# Side-chain replacements in a minibinder against NikE

The target was NikE of Enterobacteriaceae, an ATP-binding protein involved in nickel transport. Its site comprised largely nonpolar β-strands, together with neighbouring helices and loops.

Target sequence, possibly only part of the full protein: MNLLSATGVSHDYPHHGRVLHAIHLAIAPGETVALLGRSGCGKSTLARMLVGLETPQHGDIAWRGTPLTALKGEAIGAFRRDIQLVFQDAFSAVNPRKTVREIVSEPLRHLLCLSREARARRVEEMLLAVDLAPSLLDKRPAQLSGGQLQRVCLARALAVRPQLLILDEAVSKSRSAAAGGDYRPAEASAGAV

Starting 63-residue minibinder: MLLIYAFHPGVRERPTLRQLRVISALILEAVREFKEIAREYEDEDGRIHIMPRPGRDPAEVLQ

A model of the two together, with the target as the first chain:
Amino acid sequence: MNLLSATGVSHDYPHHGRVLHAIHLAIAPGETVALLGRSGCGKSTLARMLVGLETPQHGDIAWRGTPLTALKGEAIGAFRRDIQLVFQDAFSAVNPRKTVREIVSEPLRHLLCLSREARARRVEEMLLAVDLAPSLLDKRPAQLSGGQLQRVCLARALAVRPQLLILDEAVSKSRSAAAGGDYRPAEASAGAV
Amino acid sequence: MLLIYAFHPGVRERPTLRQLRVISALILEAVREFKEIAREYEDEDGRIHIMPRPGRDPAEVLQ
């Protein structure tokens, strides 16, 4: 059975018309799927709907066969633990005044009932899992590279051990990619052929 | 782009550190792979294209 499904999901905004056009999506355990499209095509709107932060005007979204609108009590709490969203801009998605330790431990405090000692162990474990040195734990976001901060956000999302992870990733545009002057992004990888 | 990664149930419950490292590496590699592909969709007609991970089948079980 699918973990997450969207059936006929459509959504309109007053100033943009139809943003989502009858989206059909089904995700089973062990799958990896990418949703692609130009900036502004509704990907972030769909992400918010899939994690229950926004309700589609049309269609249905179900978690393990149950419509999101029917999740109550412990079921909605379990859903919030089991599905995690990593937002598009890592720096905007973190409190710049907090250390890496505080950032990664935040969902552990709110979504799980772990002792302070168990949280500390989990935080260090998660940094190691994303190939970050524990010496970074007392650093703040401004002290990290973009790649390090991305790994911190991934560690935060993985710390609660979700069943499904959604990453909302920006795609870089360059001025040379505008018309036919694109600088061989395919040549930058082994799959350039 | 959105990348949606669904874990195998057995790995989620009590992952070892080694399993967590593999999982994170697979996620980050998928992000890199799909970012290269996603650039081709920046000038599309505003539709969302759904693409399973290339070369991977969720197969009944990858052990």

Nothing was measured in the laboratory; all structures and outcomes were computed predictions.

In the starting complex, the binder's first strand (residues 1–6) lay between two target strands, forming backbone hydrogen bonds with Val33 and Leu35 on one side and Leu165, Leu167 and Glu169 on the other. The binder's helix ran from target Ala129 towards Val171, and its second strand paired with target Thr32, Ala34 and Leu36. Each variant was made from, and compared with, the working design, meaning the best sequence up to that point. Replacements always refer to binder residues.

## 1. Glu44Asp

The predicted interaction between the target and the Glu44Asp variant was unaffected. This loop residue only grazed target Arg38 before and after, so shortening it while keeping its charge probably altered little. The replacement was not kept.

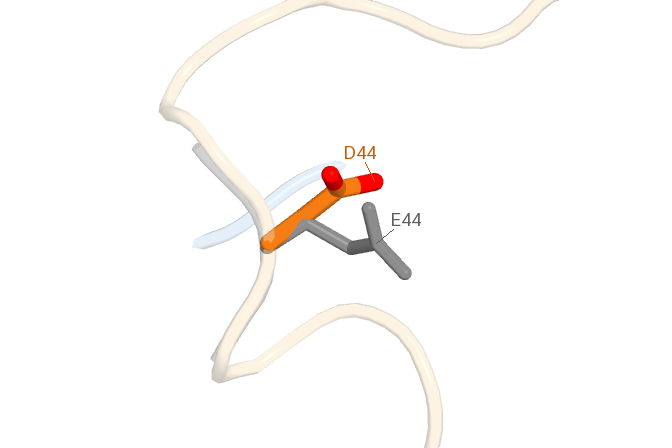
Glu44Asp, with the old side chain gray and the new one orange; target residues, blue in close-ups, are too distant to appear here. The close-ups each come from a single predicted structure, whose polar contacts are dashed; the discussion ignores those that don't recur across predictions.

## 2. Met1Leu + Ile50Pro

Under Met1Leu + Ile50Pro, the modelled affinity moved downward. In the first strand, Leu1 kept methionine's contacts with target Glu169 and Val171 but lost Leu36. In the second, Ile50 had rested against target Leu25 and Leu35, whereas Pro50 only brushed Ala34 and Leu35.

Proline lacks a backbone amide hydrogen and generally suits strands poorly, making it a plausible cause, although the two replacements were not separated. Both were discarded.

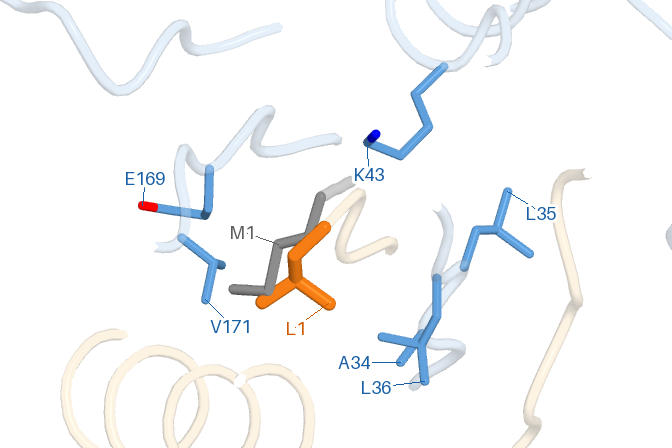
Met1Leu with nearby target residues, including Leu36, Glu169 and Val171.

## 3. Ser24Val

The prediction was that Ser24Val strengthened binding. In the helix, Ser24 had hydrogen-bonded to the backbone of target Ala129 and touched Val130. Valine gave up that bond and packed against both residues.

A nonpolar side chain apparently suited this small hydrophobic patch better than a hydroxyl, even though other binder residues lost contacts with target Leu154 and Leu158. This variant became the working design.

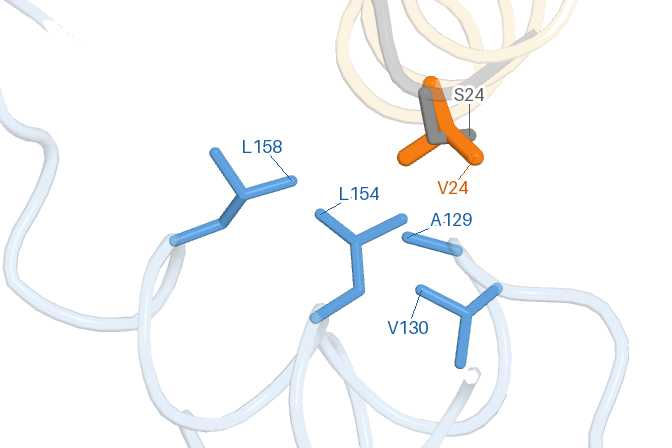
Ser24Val with target Ala129, Val130, Leu154 and Leu158.

## 4. Tyr5His

Tyr5His was expected to leave the complex with the target unchanged in strength. This first-strand position kept its backbone hydrogen bond with target Leu165, and histidine added a hydrogen bond to target Thr32. The new bond may merely have repaid the cost of taking polar groups out of water. Tyr5 was retained.

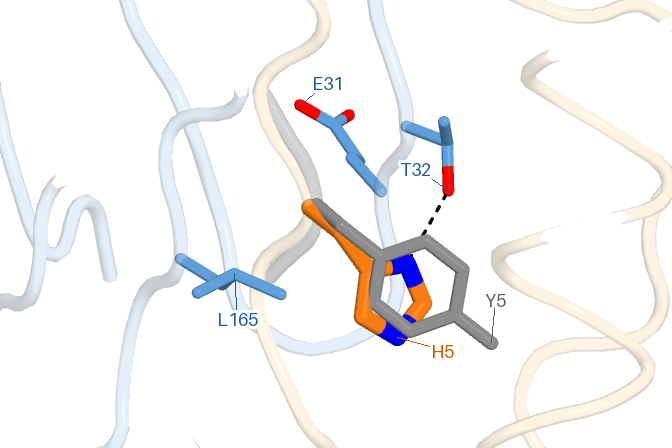
Tyr5His beside target Glu31, Thr32 and Leu165.

## 5. Arg39Gln

With Arg39Gln, the binder's computed hold on the target was neither tighter nor looser. Near the end of the helix, Arg39 had hydrogen-bonded to the backbone of target Ser172 and lain against Lys173. Glutamine made only glancing contacts with this stretch, suggesting that arginine's interactions had contributed little. The working design stayed as it was.

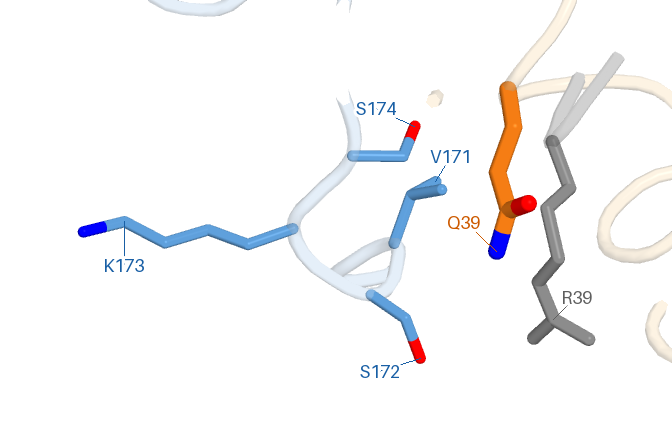
Arg39Gln with target Val171, Ser172, Lys173 and Ser174.

## 6. Phe7Ile

The sequence containing Phe7Ile was predicted to bind the target with unchanged tightness. In the loop after the first strand, isoleucine preserved the packing and backbone hydrogen bond with target Gln163, lost contact with Pro162 and gained a backbone bond with Gly30. These small differences may have cancelled. Phe7 was kept.

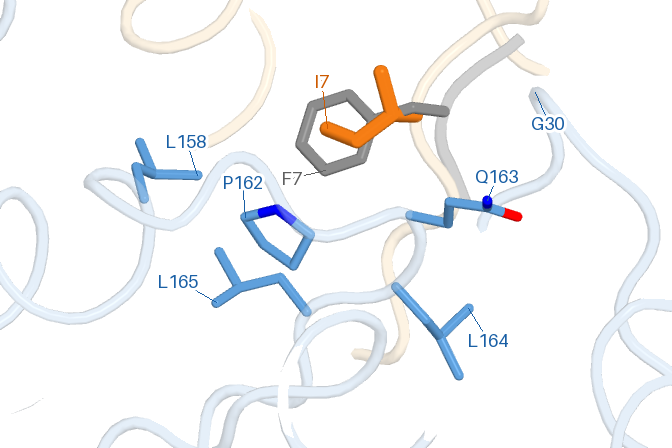
Phe7Ile among target residues including Gly30, Pro162 and Gln163.

## 7. His49Asn

The modelled interaction between the target and the His49Asn variant was unaffected. Both residues paired with target Leu36 through the backbone of the second strand, which probably explains why the side chain mattered little. The replacement was not carried forward.

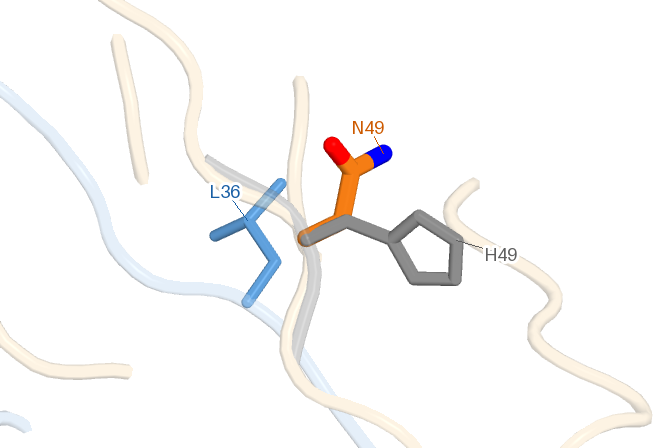
His49Asn next to target Leu36.

## 8. Ile27Lys

Under Ile27Lys, the predicted affinity moved sharply downward. Binder Ile27, in the middle of the helix, had nestled against target Leu158, Leu165 and Leu167. The variant could not be placed reliably on the target, so lysine's contacts were unknown. The likely difficulty was the cost of burying a charge among leucines, which cannot replace the water around it. Isoleucine was retained.

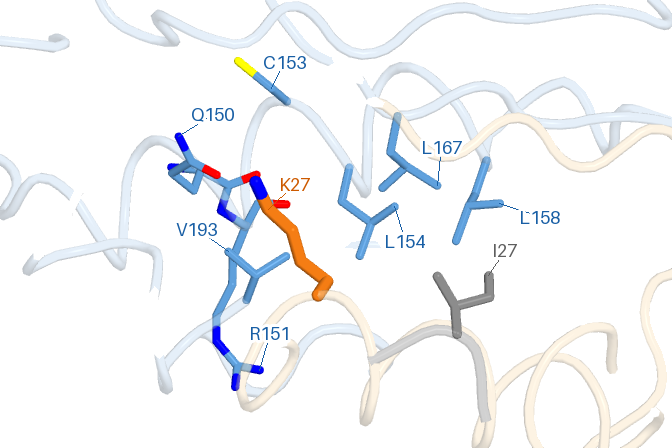
Ile27Lys laid onto the earlier design's pose, with target residues including Arg151, Leu154, Leu158 and Leu167.

## 9. Gly55Asn

Gly55Asn was predicted to strengthen binding. In the loop after the second strand, glycine had scarcely reached target Gly30. Asparagine formed a backbone hydrogen bond with that residue, bonded to target Thr32 and the backbone of Glu31, and packed along this segment.

An amide side chain can both donate and accept hydrogen bonds, and it plausibly helped fasten the loop to this polar edge. Binder Ile4, Ala6 and Phe7 also gained nonpolar contacts. Gly55Asn joined Ser24Val in the working design.

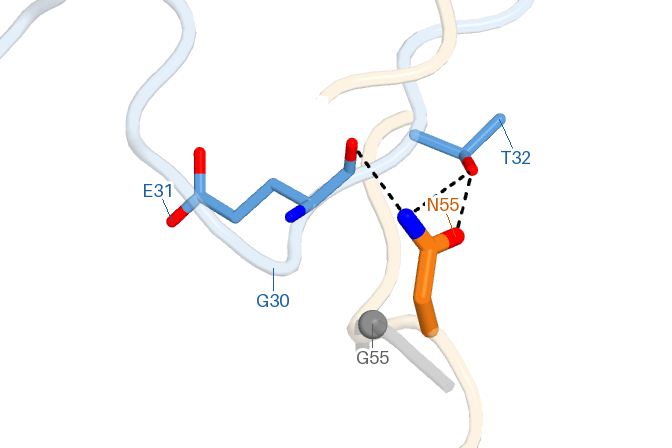
Gly55Asn with target Gly30, Glu31 and Thr32.

## 10. Arg39Lys

Arg39Lys was expected to leave the complex about as stable as before. In the current working design, Arg39 bonded to the backbone of target Ser174 and lay against the similarly charged Arg175. Lysine only skimmed target Val171 and Ser172. Relief of repulsion may have offset the lost contacts, or neither may have mattered much. Lysine was not adopted.

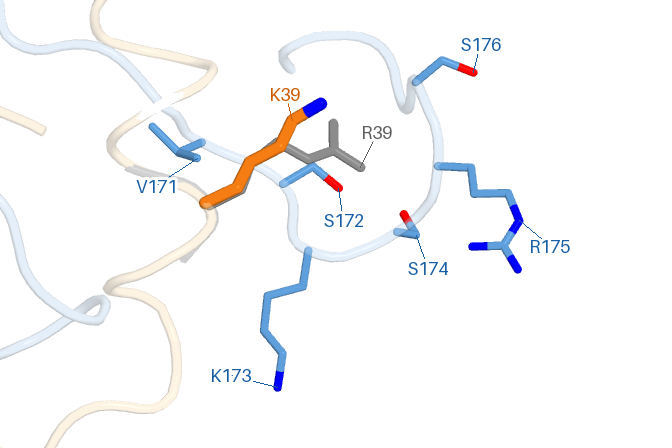
Arg39Lys beside the target segment from Val171 to Ser176.

## 11. Ile4Leu + His8Gln

With Ile4Leu + His8Gln, the binder's predicted hold was neither tighter nor looser. In the first strand, Leu4 kept the backbone bond with target Val33 and the packing against target Ile27 and Ile166, while exchanging Leu25, Leu35 and Leu164 for Leu50. In the following loop, Gln8 touched target Gly30 more lightly than histidine had.

The hydrophobic surface around position 4 seemed to accept either aliphatic shape, although neither replacement was tested alone. Neither was kept.

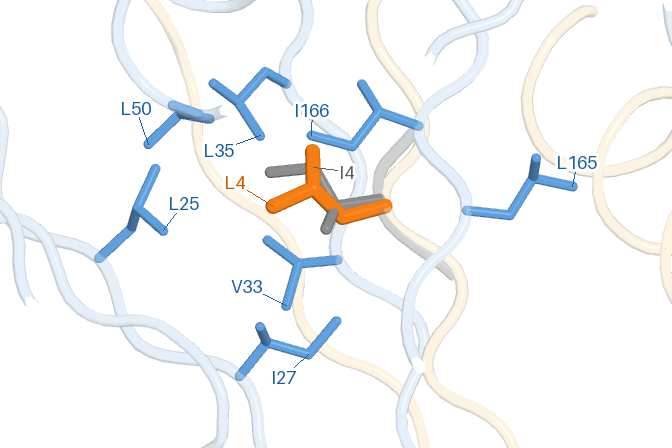
Ile4Leu among target residues including Leu25, Ile27, Leu35, Leu50 and Ile166.

## 12. Arg12Trp + Arg39Tyr

The sequence containing Arg12Trp + Arg39Tyr was computed to bind the target more tightly. Loop residue Arg12 had no consistent target contact in the working design, whereas tryptophan lay against target Leu158, Arg161 and Pro162 and hydrogen-bonded to the Pro162 backbone. In the helix, Tyr39 packed against target Lys173 in place of arginine's contacts with Ser174 and Arg175.

The broad indole ring may have covered previously unused nonpolar surface, while tyrosine removed a close approach of like charges and could rest on lysine's aliphatic stem. Neither contribution was isolated. Both replacements entered the working design.

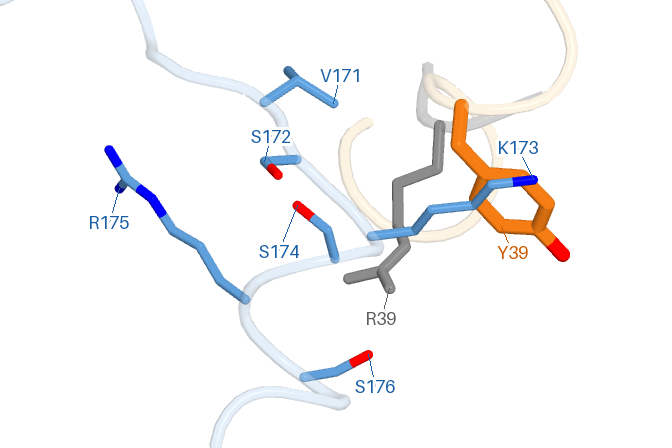
Arg39Tyr with target residues including Lys173, Ser174 and Arg175.

## 13. Ile27Val

The computed interaction between the target and the Ile27Val variant was unaffected. The shorter helix side chain still met target Leu167 but no longer reached Leu158 or Leu165. Elsewhere, binder Arg21 gained a salt bridge with target Asp131, and binder Leu28 met target Leu154, perhaps compensating.

Taken with Ile27Lys, this suggested that nonpolar character mattered more here than exact size. Isoleucine remained.

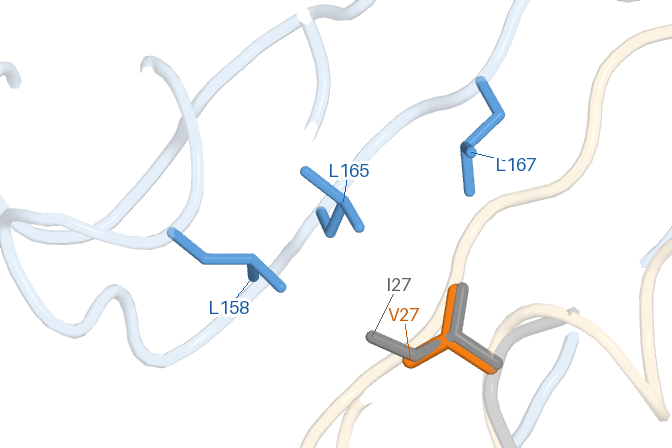
Ile27Val with target Leu158, Leu165 and Leu167.

## 14. Phe34Val

Under Phe34Val, the modelled affinity did not move appreciably. Both side chains at this helix position packed against target Ala34, so an aromatic ring appeared unnecessary for covering so small a partner. The binder kept its phenylalanine.

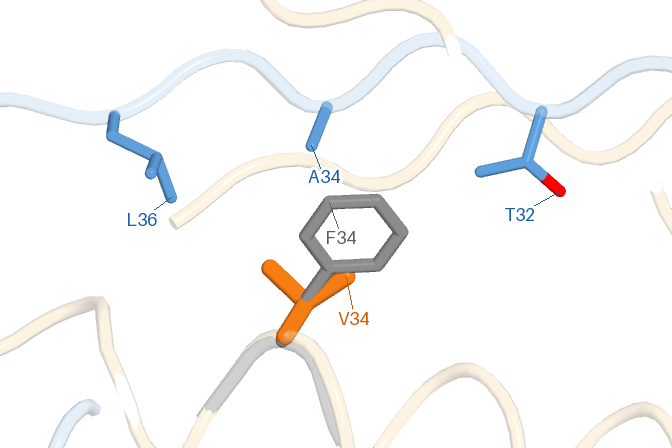
Phe34Val near target Thr32, Ala34 and Leu36.

## 15. Leu3Glu + Ile48Val

The prediction was that Leu3Glu + Ile48Val greatly weakened binding. In the binder's first strand, Leu3 had packed against target Thr32, Ala34 and Leu167; glutamate kept only the backbone bond with Leu167. The binder shifted on the target, and its loop residue 48 left target Leu35, Cys41 and Lys43 for backbone bonds with Gly17 and Val19 and contact with Arg18.

A carboxylate on the sheet's nonpolar face was chemically the more drastic change and may have driven the shift, but a role for Ile48Val could not be excluded. Both were discarded.

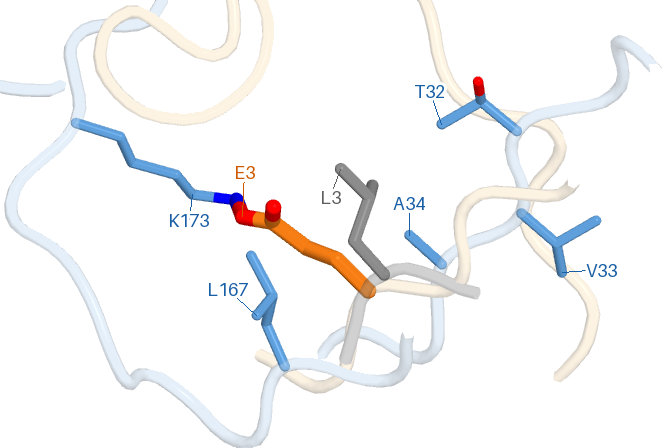
Leu3Glu with target residues including Thr32, Ala34 and Leu167.

## 16. Leu2Tyr

Leu2Tyr was expected to leave the strength of the complex unchanged. This first-strand position kept its backbone bond with target Leu35 and its packing against Leu35, Ala47 and Asp168. Tyrosine lost target Ile166 but reached Lys43 and Ser44, so these partly polar surroundings apparently accommodated the ring without favoring it. Leu2 was retained.

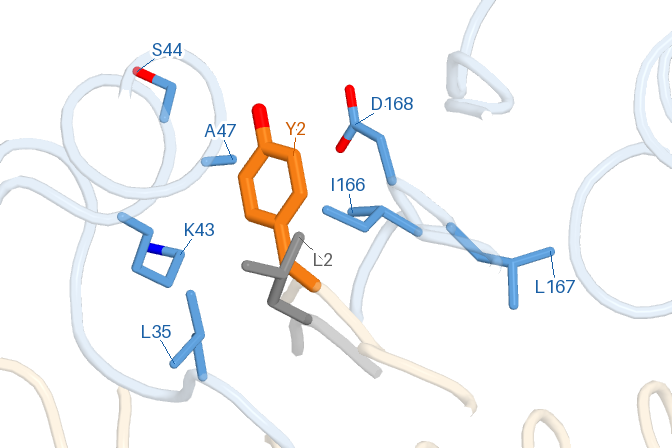
Leu2Tyr among target residues including Leu35, Lys43, Ser44, Ala47 and Asp168.

## 17. His8Arg

With His8Arg, the binder's modelled hold was neither tighter nor looser. Histidine at this loop position had rested on target Gly30, which arginine only grazed. As with glutamine earlier, the contact seemed dispensable. The replacement was not kept.

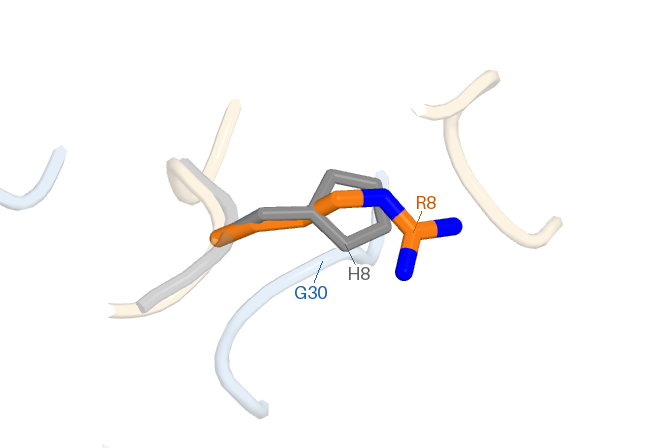
His8Arg beside target Gly30.

## Final design

The best design carried Arg12Trp + Ser24Val + Arg39Tyr + Gly55Asn. It ranked far above the starting sequence, and its interface was predicted with confidence.

Final sequence: MLLIYAFHPGVWERPTLRQLRVIVALILEAVREFKEIAYEYEDEDGRIHIMPRPNRDPAEVLQ

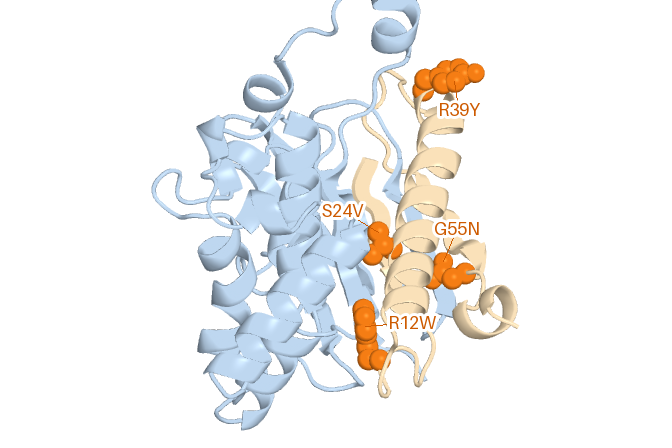
The whole final complex, with the target pale blue, the binder pale orange and the side chains that differ from the start as orange spheres.

## What the predictions favored against NikE

The modelled interface rested on backbone pairing by both binder strands, supported by nonpolar side chains. Binder Leu3 and Ile4 covered the target's strands, while binder Ile27 met target Leu158, Leu165 and Leu167. Exact shape seemed flexible, since leucine was tolerated at binder position 4, isoleucine at 7, valine at 27 and 34, and tyrosine at 2.

Around this core, the predictions favored a small hydrophobic residue, valine, at position 24 against target Ala129 and Val130, and a hydrogen-bonding asparagine at 55 beside target Gly30 to Thr32. They also favored the aromatic residues Trp12 and Tyr39 in the binder, supported only as a pair. The polar replacements tried at positions 5, 8, 44 and 49, and glutamine or lysine at 39, made little difference.

The predictions argued against charge in the hydrophobic core, directly for lysine at binder position 27 and, less certainly, for glutamate at 3. Proline at position 50 in the second strand also appeared best avoided, although, like that glutamate, it was examined only alongside another replacement.